# Design review of a minibinder against the Mucilaginibacter AbiEi antitoxin

The surface covered by this binder spanned a helix, several strands and nearby loops on AbiEi, the antitoxin of a type IV toxin-antitoxin system from Mucilaginibacter. It was rich in lysine and arginine, with some glutamates and exposed nonpolar side chains among them.

Target sequence: MNSTHQLIANKISRLAAGELAFPTDFRGMGSEDAIKMSLSRHTKENRLERLGHGVYLKAGKTAKIPAPETVAMAIARKDRVRIRPDGQLALFQLGLIESRPDELIYLTDGEPRSIKIGEQRLIFKSTTAKKLSLSDTTSGLLVLALDELGKDKVTDKLLAQITDKLSAIDKNKWTKDLQLASGWIYNLLHKLYQQTAK

Starting binder, 82 residues: DDDDALDDLLDGASPPFLAAVFFQEDEAYDAFRRQVAARTGIDEDYLDILDDRIEDLLRRFARRLADDDDEDPYSFFRRFYQ

In silico complex, binder last:
Amino acid sequence: MNSTHQLIANKISRLAAGELAFPTDFRGMGSEDAIKMSLSRHTKENRLERLGHGVYLKAGKTAKIPAPETVAMAIARKDRVRIRPDGQLALFQLGLIESRPDELIYLTDGEPRSIKIGEQRLIFKSTTAKKLSLSDTTSGLLVLALDELGKDKVTDKLLAQITDKLSAIDKNKWTKDLQLASGWIYNLLHKLYQQTAK
Amino acid sequence: DDDDALDDLLDGASPPFLAAVFFQEDEAYDAFRRQVAARTGIDEDYLDILDDRIEDLLRRFARRLADDDDEDPYSFFRRFYQ
């Protein structure tokens, strides 16, 4: 009969170096607390690296620490929740602001929380189903970014930058995302798109 | 029991302190983990297993003191975090 610690060791041995692991990956091998204690021991024994609260990495010479955005997506996937970047992060991901936000804020239908990965904070905050229905493509990001920025901060430079992105729009997602936008955002994006379509 | 002791801990906590905990300031987080550990009996070498419990406590605190039913814990703690 294998102990919880040995069952977890066997599963860890089958992970590739640099693969993320979460306590929920080991459900059924012991109590929740026994699993967490075993992961702590495996970290002290150098089979895992702990990246942050409840986030582990299979140790190995070829292991690469994933970007915080990759960790956020993995957390959402293992929790079976949706995430979308908040407006500041959306502005950055679109290249409309130069500086990476100090906090990476994700809108979620999961539980609100904050996790530190290295020096980077990942923040998950509650949002509406409407915002989570926006696509994860350029049009969805534009709606989130413009909602954050506000009408008064839309400059001619920003309009030119947005126009440059319209050639890569997925037309099916564009139509659906604009239906979810506030009126001024719809009017702005619709007008810009019609101008580029000519 | 542990639930009663943790409720007492939250009753004595200030929103600015727990905001620092929520936003992962090292000194505040470590201090709060030790307070939770003392009330639950978890060995200091295994404080990391308390992280899920701490997240639940922070959400519970924020929801008890929220200005309205829809104020999310992030928004609540942001108001107190300087």
């Amino acid at each position: 009969m294998n102990s919880t610690h040995q069952l977890i060791a066997n599963k860890i041995s089958r992970l590739a170096a640099g693969e993320l692991a979460f306590p929920t990956d080991f459900r059924g091998m012991g109590s929740e607390d026994a699993i967490k204690m075993s992961l702590s021991r495996h970290t002290k024994e150098n089979r895992l690296e702990r990246l942050g609260h409840g986030v582990y990495l299979k140790a190995g010479k070829t292991a690469k620490i994933p970007a915080p955005e990759t960790v956020a997506m993995a957390i959402a996937r293992k929790d079976r929740v949706r995430i979308r970047p908040d407006g500041q992060l959306a502005l950055f991901q679109l290249g409309l602001i130069e500086s990476r936000p100090d906090e990476l804020i994700y809108l979620t239908d999961g539980e609100p929380r904050s996790i530190k990965i290295g020096e980077q904070r990942l923040i998950f905050k509650s949002t509406t189903a409407k915002k989570l229905s926006l696509s994860d493509t350029t049009s969805g990001l534009l709606v989130l970014a413009l909602d954050e920025l506000g009408k008064d901060k839309v400059t001619d430079k920003l309009l030119a930058q947005i126009t440059d992105k319209l050639s890569a729009i997925d037309k099916n997602k564009w139509t659906k995302d604009l239906q979810l936008a506030s009126g001024w955002i719809y009017n702005l994006l619709h007008k810009l798109y019609q101008q580029t379509a000519k | 029991d542990d639930d009663d002791a943790l409720d007492d801990l939250l009753d004595g906590a200030s929103p600015p302190f727990l905001a620092a905990v929520f936003f992962q300031e090292d000194e505040a987080y470590d201090a709060f983990r030790r307070q939770v550990a003392a009330r639950t009996g978890i060995d200091e070498d295994y404080l990391d297993i308390l992280d899920d419990r701490i997240e639940d406590l922070l959400r519970r605190f924020a929801r008890r003191l929220a200005d309205d039913d829809d104020e999310d814990p992030y928004s609540f703690f942001r108001r107190f975090y300087q």

All structures were computed, so every effect on binding is a prediction rather than a measurement. Each candidate was made from the running best, initially the starting binder, and compared with it.

## Phenylalanine 22 to glutamate

Of the running best and the Glu22 variant, the running best was predicted to bind far better. In the binder's second helix, Phe22 had rested against target Arg113 and Ser114, with a backbone hydrogen bond to the serine. The variant could not be placed reliably, suggesting that a charge suited to arginine was no substitute for the ring.

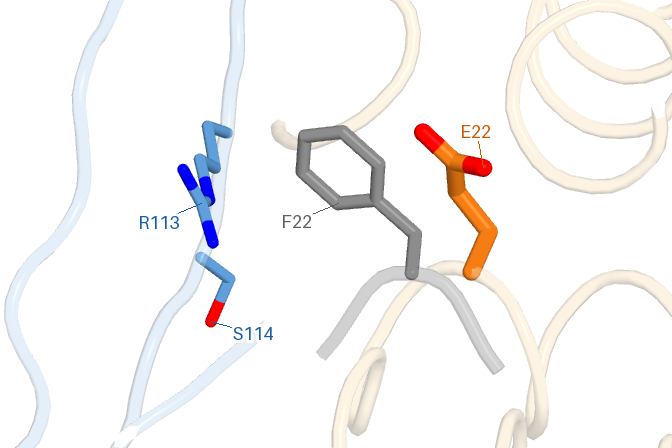
Phenylalanine 22 (gray) to glutamate (orange), with target Arg113 and Ser114 (blue). Dashes in these pictures mark polar contacts in a single prediction; only those that persist from model to model count as bonds in the text.

## Aspartate 48 to isoleucine and tyrosine 74 to lysine

In predicted binding, this pair was a large step backward. Binder Asp48 had formed a salt bridge with target Arg50, while binder Tyr74 lay against target Ile105, Ile123 and Lys125. No dependable pose emerged. Either losing the bridge or putting a charge beside isoleucines could have been responsible.

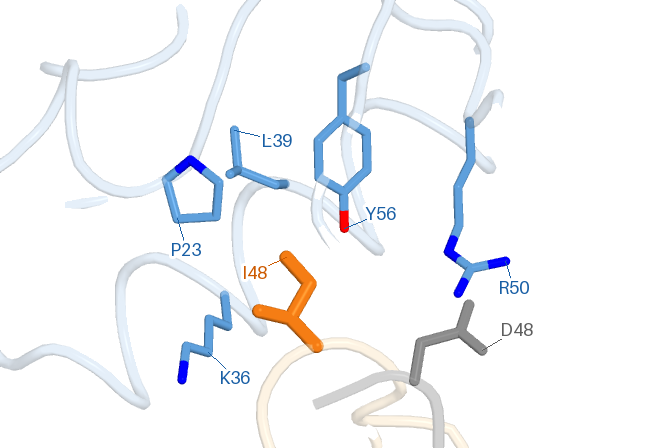
Aspartate 48 to isoleucine, overlaid on the earlier pose, with target Lys36, Arg50 and Tyr56.

## Phenylalanine 22 to aspartate and aspartate 72 to leucine

The binder bearing both mutations was expected to engage the target far less tightly than the running best. Its placement was uncertain. Binder Asp72 had touched target Ser126, but the earlier glutamate result suggested that an acid at position 22 might alone explain the decline.

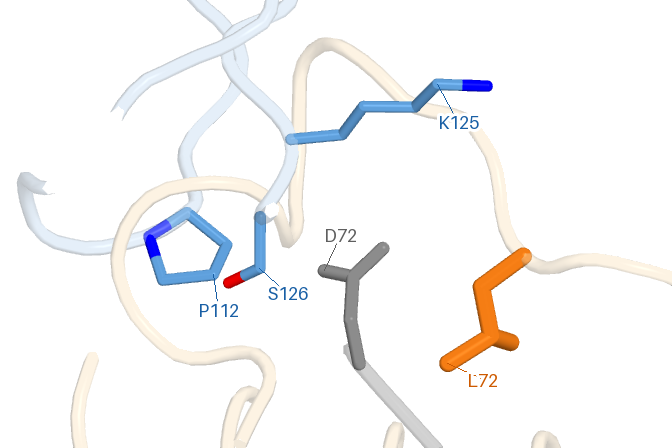
Aspartate 72 to leucine, overlaid on the earlier pose, with target Pro112, Lys125 and Ser126.

## Glutamate 55 to threonine and tyrosine 74 to glutamine

These mutations reduced predicted affinity, and the new contacts could not be assigned. Threonine lacked the charge for binder Glu55's salt bridge to target Arg113, and glutamine offered the target's isoleucines less nonpolar surface than tyrosine. Neither effect was isolated.

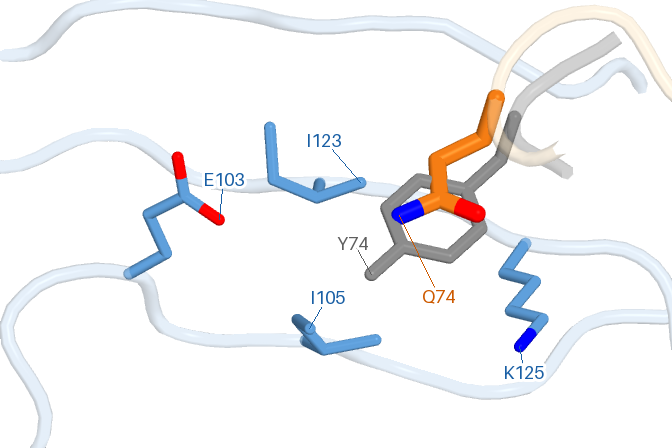
Tyrosine 74 to glutamine, with target Glu103, Ile105, Ile123 and Lys125.

## Phenylalanine 22 to tyrosine

Neither the running best nor the Tyr22 variant was clearly the better predicted binder, so phenylalanine stayed. Tyrosine kept the packing and backbone hydrogen bond with target Ser114, though not the packing against Arg113. Contacts elsewhere were both gained and lost. A second aromatic residue thus appeared acceptable where acids had not been.

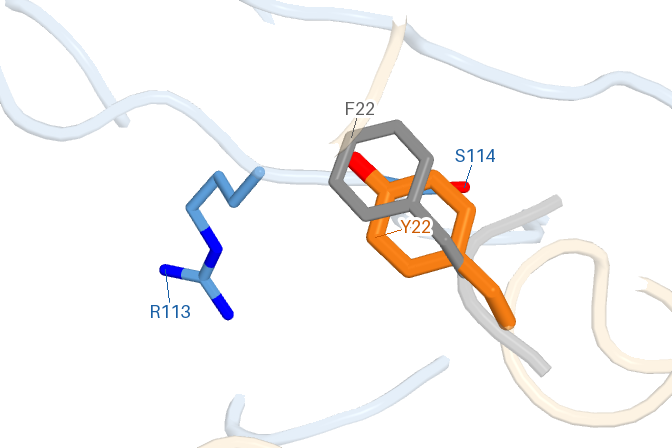
Phenylalanine 22 to tyrosine, with target Arg113 and Ser114.

## Phenylalanine 23 to serine

For modelled binding, serine was a major setback. Binder Phe23 had leaned on target Ile123 and made a backbone hydrogen bond to Arg121. The variant had no reliable pose, probably because a small polar side chain could not cover the isoleucine.

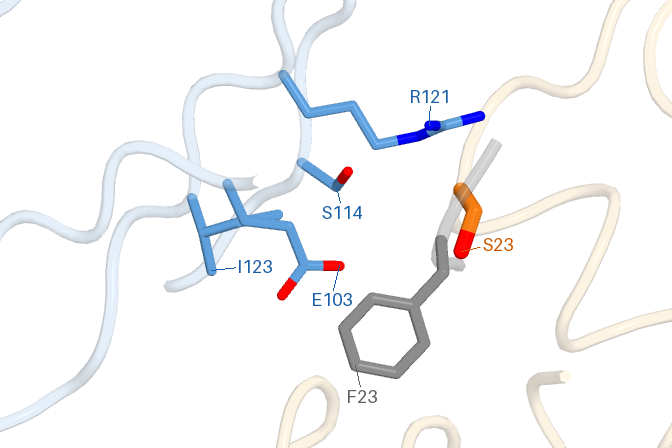
Phenylalanine 23 to serine, with target Ser114, Arg121 and Ile123.

## Glutamine 24 to glycine

With glycine here, the binder was predicted to hold the target far more weakly. Gln24, in a binder loop, had hydrogen-bonded to target His53 and the Ser114 backbone while lying against Lys116. Glycine removed that side chain and may have loosened the loop, leaving the binder's position unresolved.

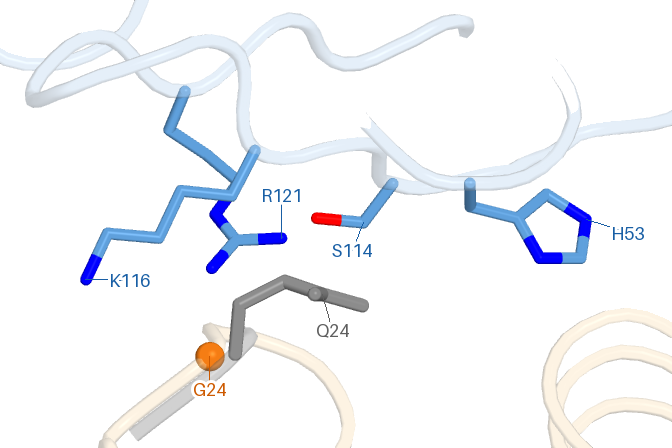
Glutamine 24 to glycine, with target His53, Ser114 and Lys116.

## Tyrosine 81 to glutamate

This mutation enhanced predicted affinity and was carried forward. Near the binder's C terminus, Tyr81 had hydrogen-bonded to target Arg121, whereas Glu81 sat near the like charge of target Glu103. Binder Gln24 traded packing against target Lys116 for a hydrogen bond to its backbone. These contacts did not readily explain the gain, although extra negative charge may have suited the largely basic surface.

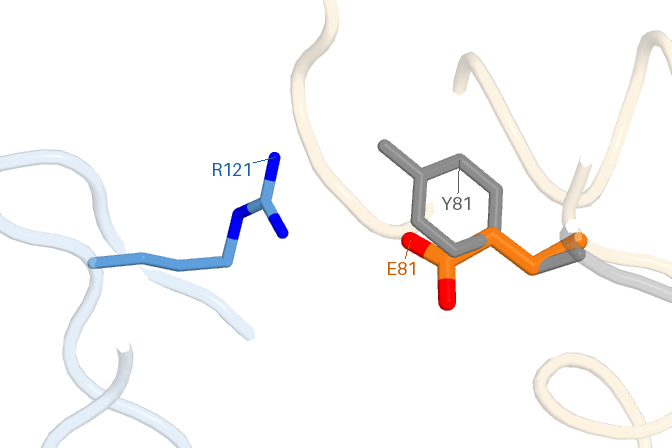
Tyrosine 81 to glutamate, with target Arg121.

## Phenylalanine 22 to tyrosine and tyrosine 74 to leucine

Between this candidate and the running best, the candidate was the better predicted binder, and both mutations were kept. In the binder's fifth helix, Tyr74 had contacted target Ile123 and Lys125. Leu74 settled against target Pro112 and Ile123, plausibly a good nonpolar match. Binder Tyr22 only grazed target Pro112, Arg113 and Ser114, whereas phenylalanine had packed against Arg113. This comparison alone could not apportion the credit.

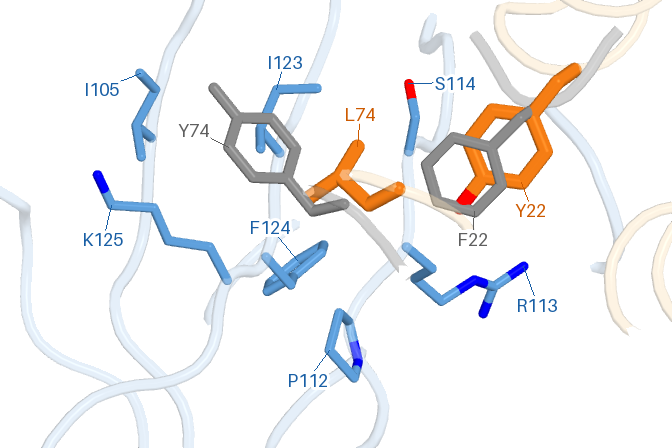
Tyrosine 74 to leucine and phenylalanine 22 to tyrosine, with target Pro112, Arg113, Ser114 and Ile123.

## Tyrosine 22 to phenylalanine

In computed binding, the reversal was an improvement, and it became the running best. Like the tyrosine, binder Phe22 merely brushed target Ser114, so contacts did not explain the preference. Leu74 was now the only difference from the design that introduced Glu81, which showed that leucine was favored in its own right.

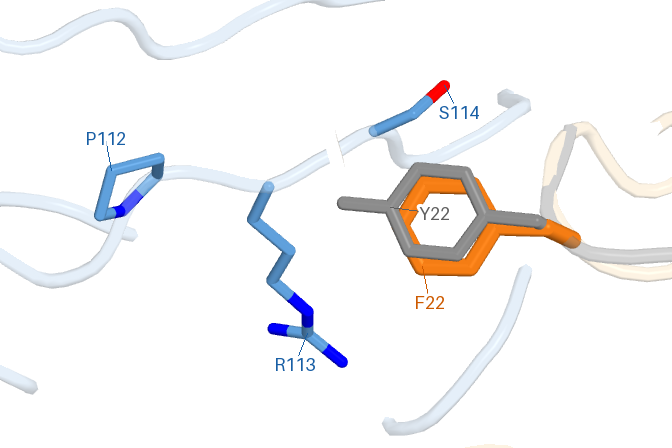
Tyrosine 22 to phenylalanine, with target Pro112, Arg113 and Ser114.

## Phenylalanine 23 to leucine

The Leu23 binder was modelled as engaging the target much less tightly than the running best. Phe23 had nestled against target Ser114, Arg121 and Ile123, while leucine made only a backbone hydrogen bond to Arg121. Hydrophobicity alone seemed insufficient without the ring's reach and flat face.

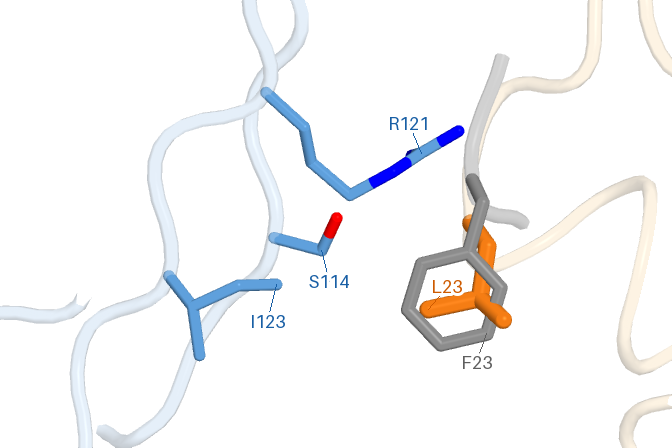
Phenylalanine 23 to leucine, with target Ser114, Arg121 and Ile123.

## Arginine 78 to valine

Valine lowered predicted affinity. Arg78, in the binder's fifth helix, had formed a salt bridge with target Glu103 despite the nearby positive charge of Arg121. Valine touched target Lys125 instead, and the binder shifted. The bridge may have helped fix its orientation.

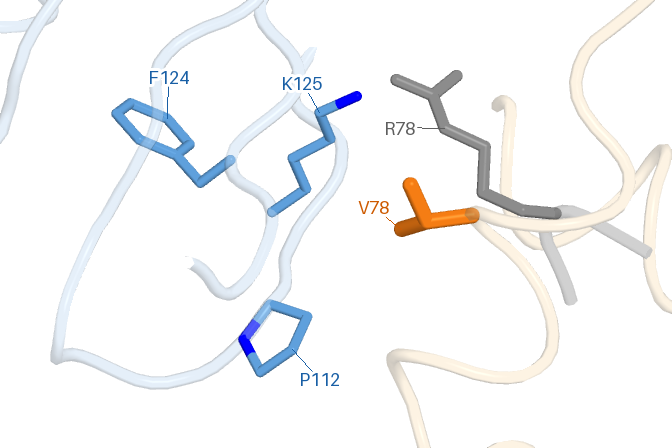
Arginine 78 to valine, with the earlier binder overlaid on the new pose beside target Pro112, Phe124 and Lys125.

## Aspartate 52 to proline

Set against the Pro52 variant, the running best was by far the stronger predicted binder. Asp52, in the binder's fourth helix, had paired with target Lys36 and hydrogen-bonded to His53. Proline scarcely reached Lys36 and, lacking a backbone amide hydrogen, may also have disturbed the helix.

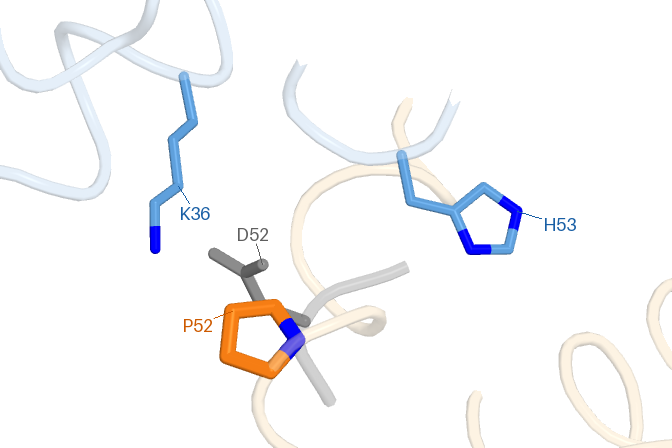
Aspartate 52 to proline, with target Lys36 and His53.

## Aspartate 72 to arginine

This charge reversal was a long step backward in predicted binding. Both residues, in a binder loop, lay against target Pro112, so the local contact offered no explanation. Added positive charge near a basic surface may have mattered, as may binder Phe23's lost contact with target Ser114.

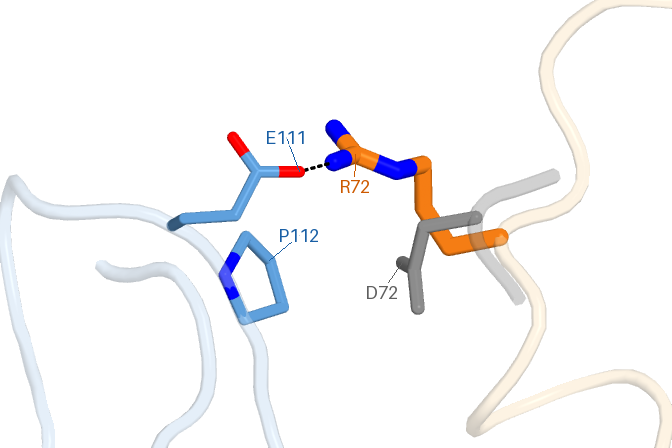
Aspartate 72 to arginine, with target Glu111 and Pro112.

## Glutamate 25 to proline

The Pro25 binder was expected to bind far less tightly than the running best and could not be positioned with confidence. Binder Glu25 had formed salt bridges with target Lys116 and Arg121. Proline removed the charge and probably restricted the loop's shape.

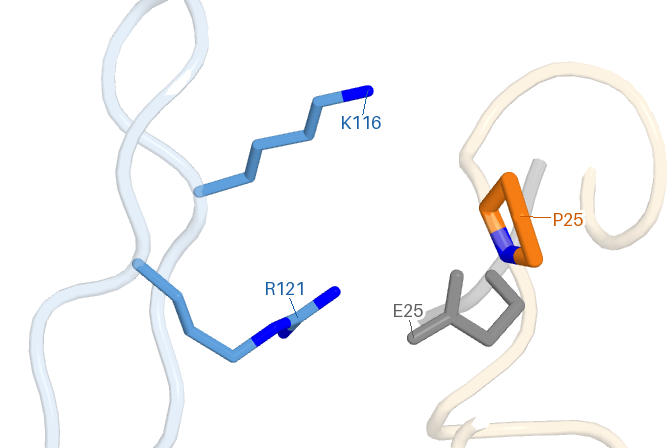
Glutamate 25 to proline, with target Lys116 and Arg121.

## Glutamate 55 to glutamine

This mutation sharply reduced computed affinity. In the binder's fourth helix, glutamine still rested on target His53 but lost glutamate's hydrogen bond to it and the salt bridge to Arg113. Because the two side chains are nearly the same size, charge was the likely requirement.

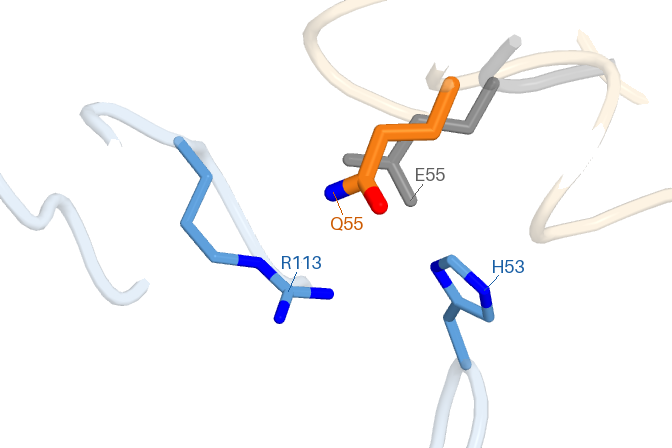
Glutamate 55 to glutamine, with target His53 and Arg113.

## Phenylalanine 23 to aspartate

Of the Asp23 variant and the running best, the latter was predicted to bind much better. Aspartate hydrogen-bonded to target Ser114 and made a backbone hydrogen bond to Arg121, but the ring's packing against both, and against Ile123, was gone. As with serine and leucine, losing the aromatic surface appeared costly.

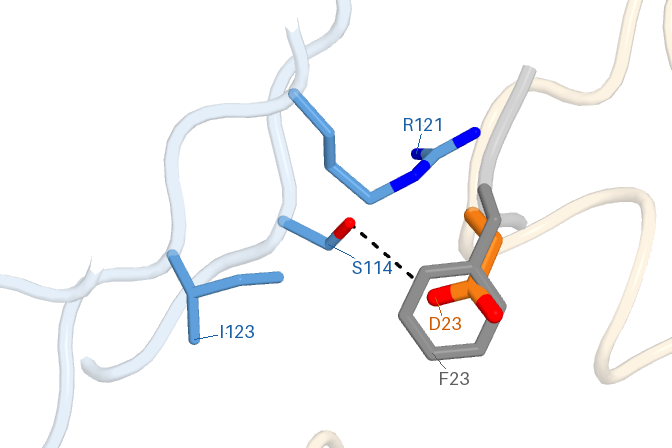
Phenylalanine 23 to aspartate, with target Ser114, Arg121 and Ile123.

## The resulting design

The best design overall carried tyrosine 74 to leucine and tyrosine 81 to glutamate. It was predicted to bind far better than the start, with a confidently modelled interface in which binder Glu81 formed a salt bridge with target Arg121.

Final sequence: DDDDALDDLLDGASPPFLAAVFFQEDEAYDAFRRQVAARTGIDEDYLDILDDRIEDLLRRFARRLADDDDEDPLSFFRRFEQ

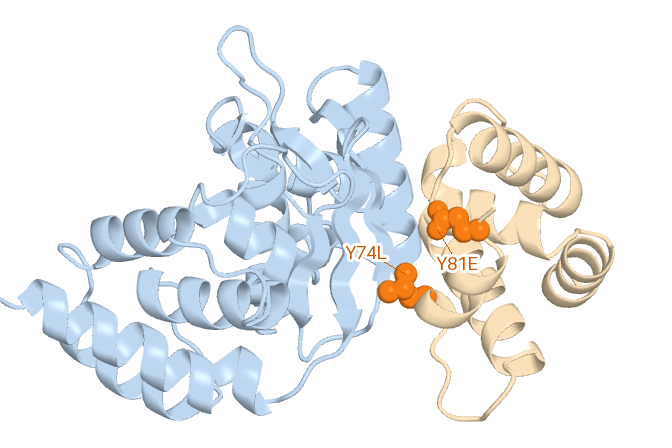
The final complex, with the target pale blue, the binder pale orange and side chains differing from the start as orange spheres.

## What this target wants from a binder

The predictions favored binder acids facing the target's bases: Glu25 with Lys116 and Arg121, Asp52 with Lys36, Glu55 with Arg113, and Glu81 with Arg121. Binder Asp48 and Asp51 paired with target Arg50, although neither was tested alone. Where the target was acidic, the binder supplied arginine, with Arg78 meeting target Glu103 and the untested Arg59 and Arg63 meeting target Glu111.

For packing, the predictions favored binder Phe23 and Leu74, both against target Ile123. They also favored an aromatic residue at binder position 22, preferably phenylalanine, and a hydrogen-bonding glutamine at 24. On the binder, they argued against acids at 22, smaller side chains at 23, glycine at 24, proline at 25 or 52, neutralizing 55 or 78, and arginine at 72.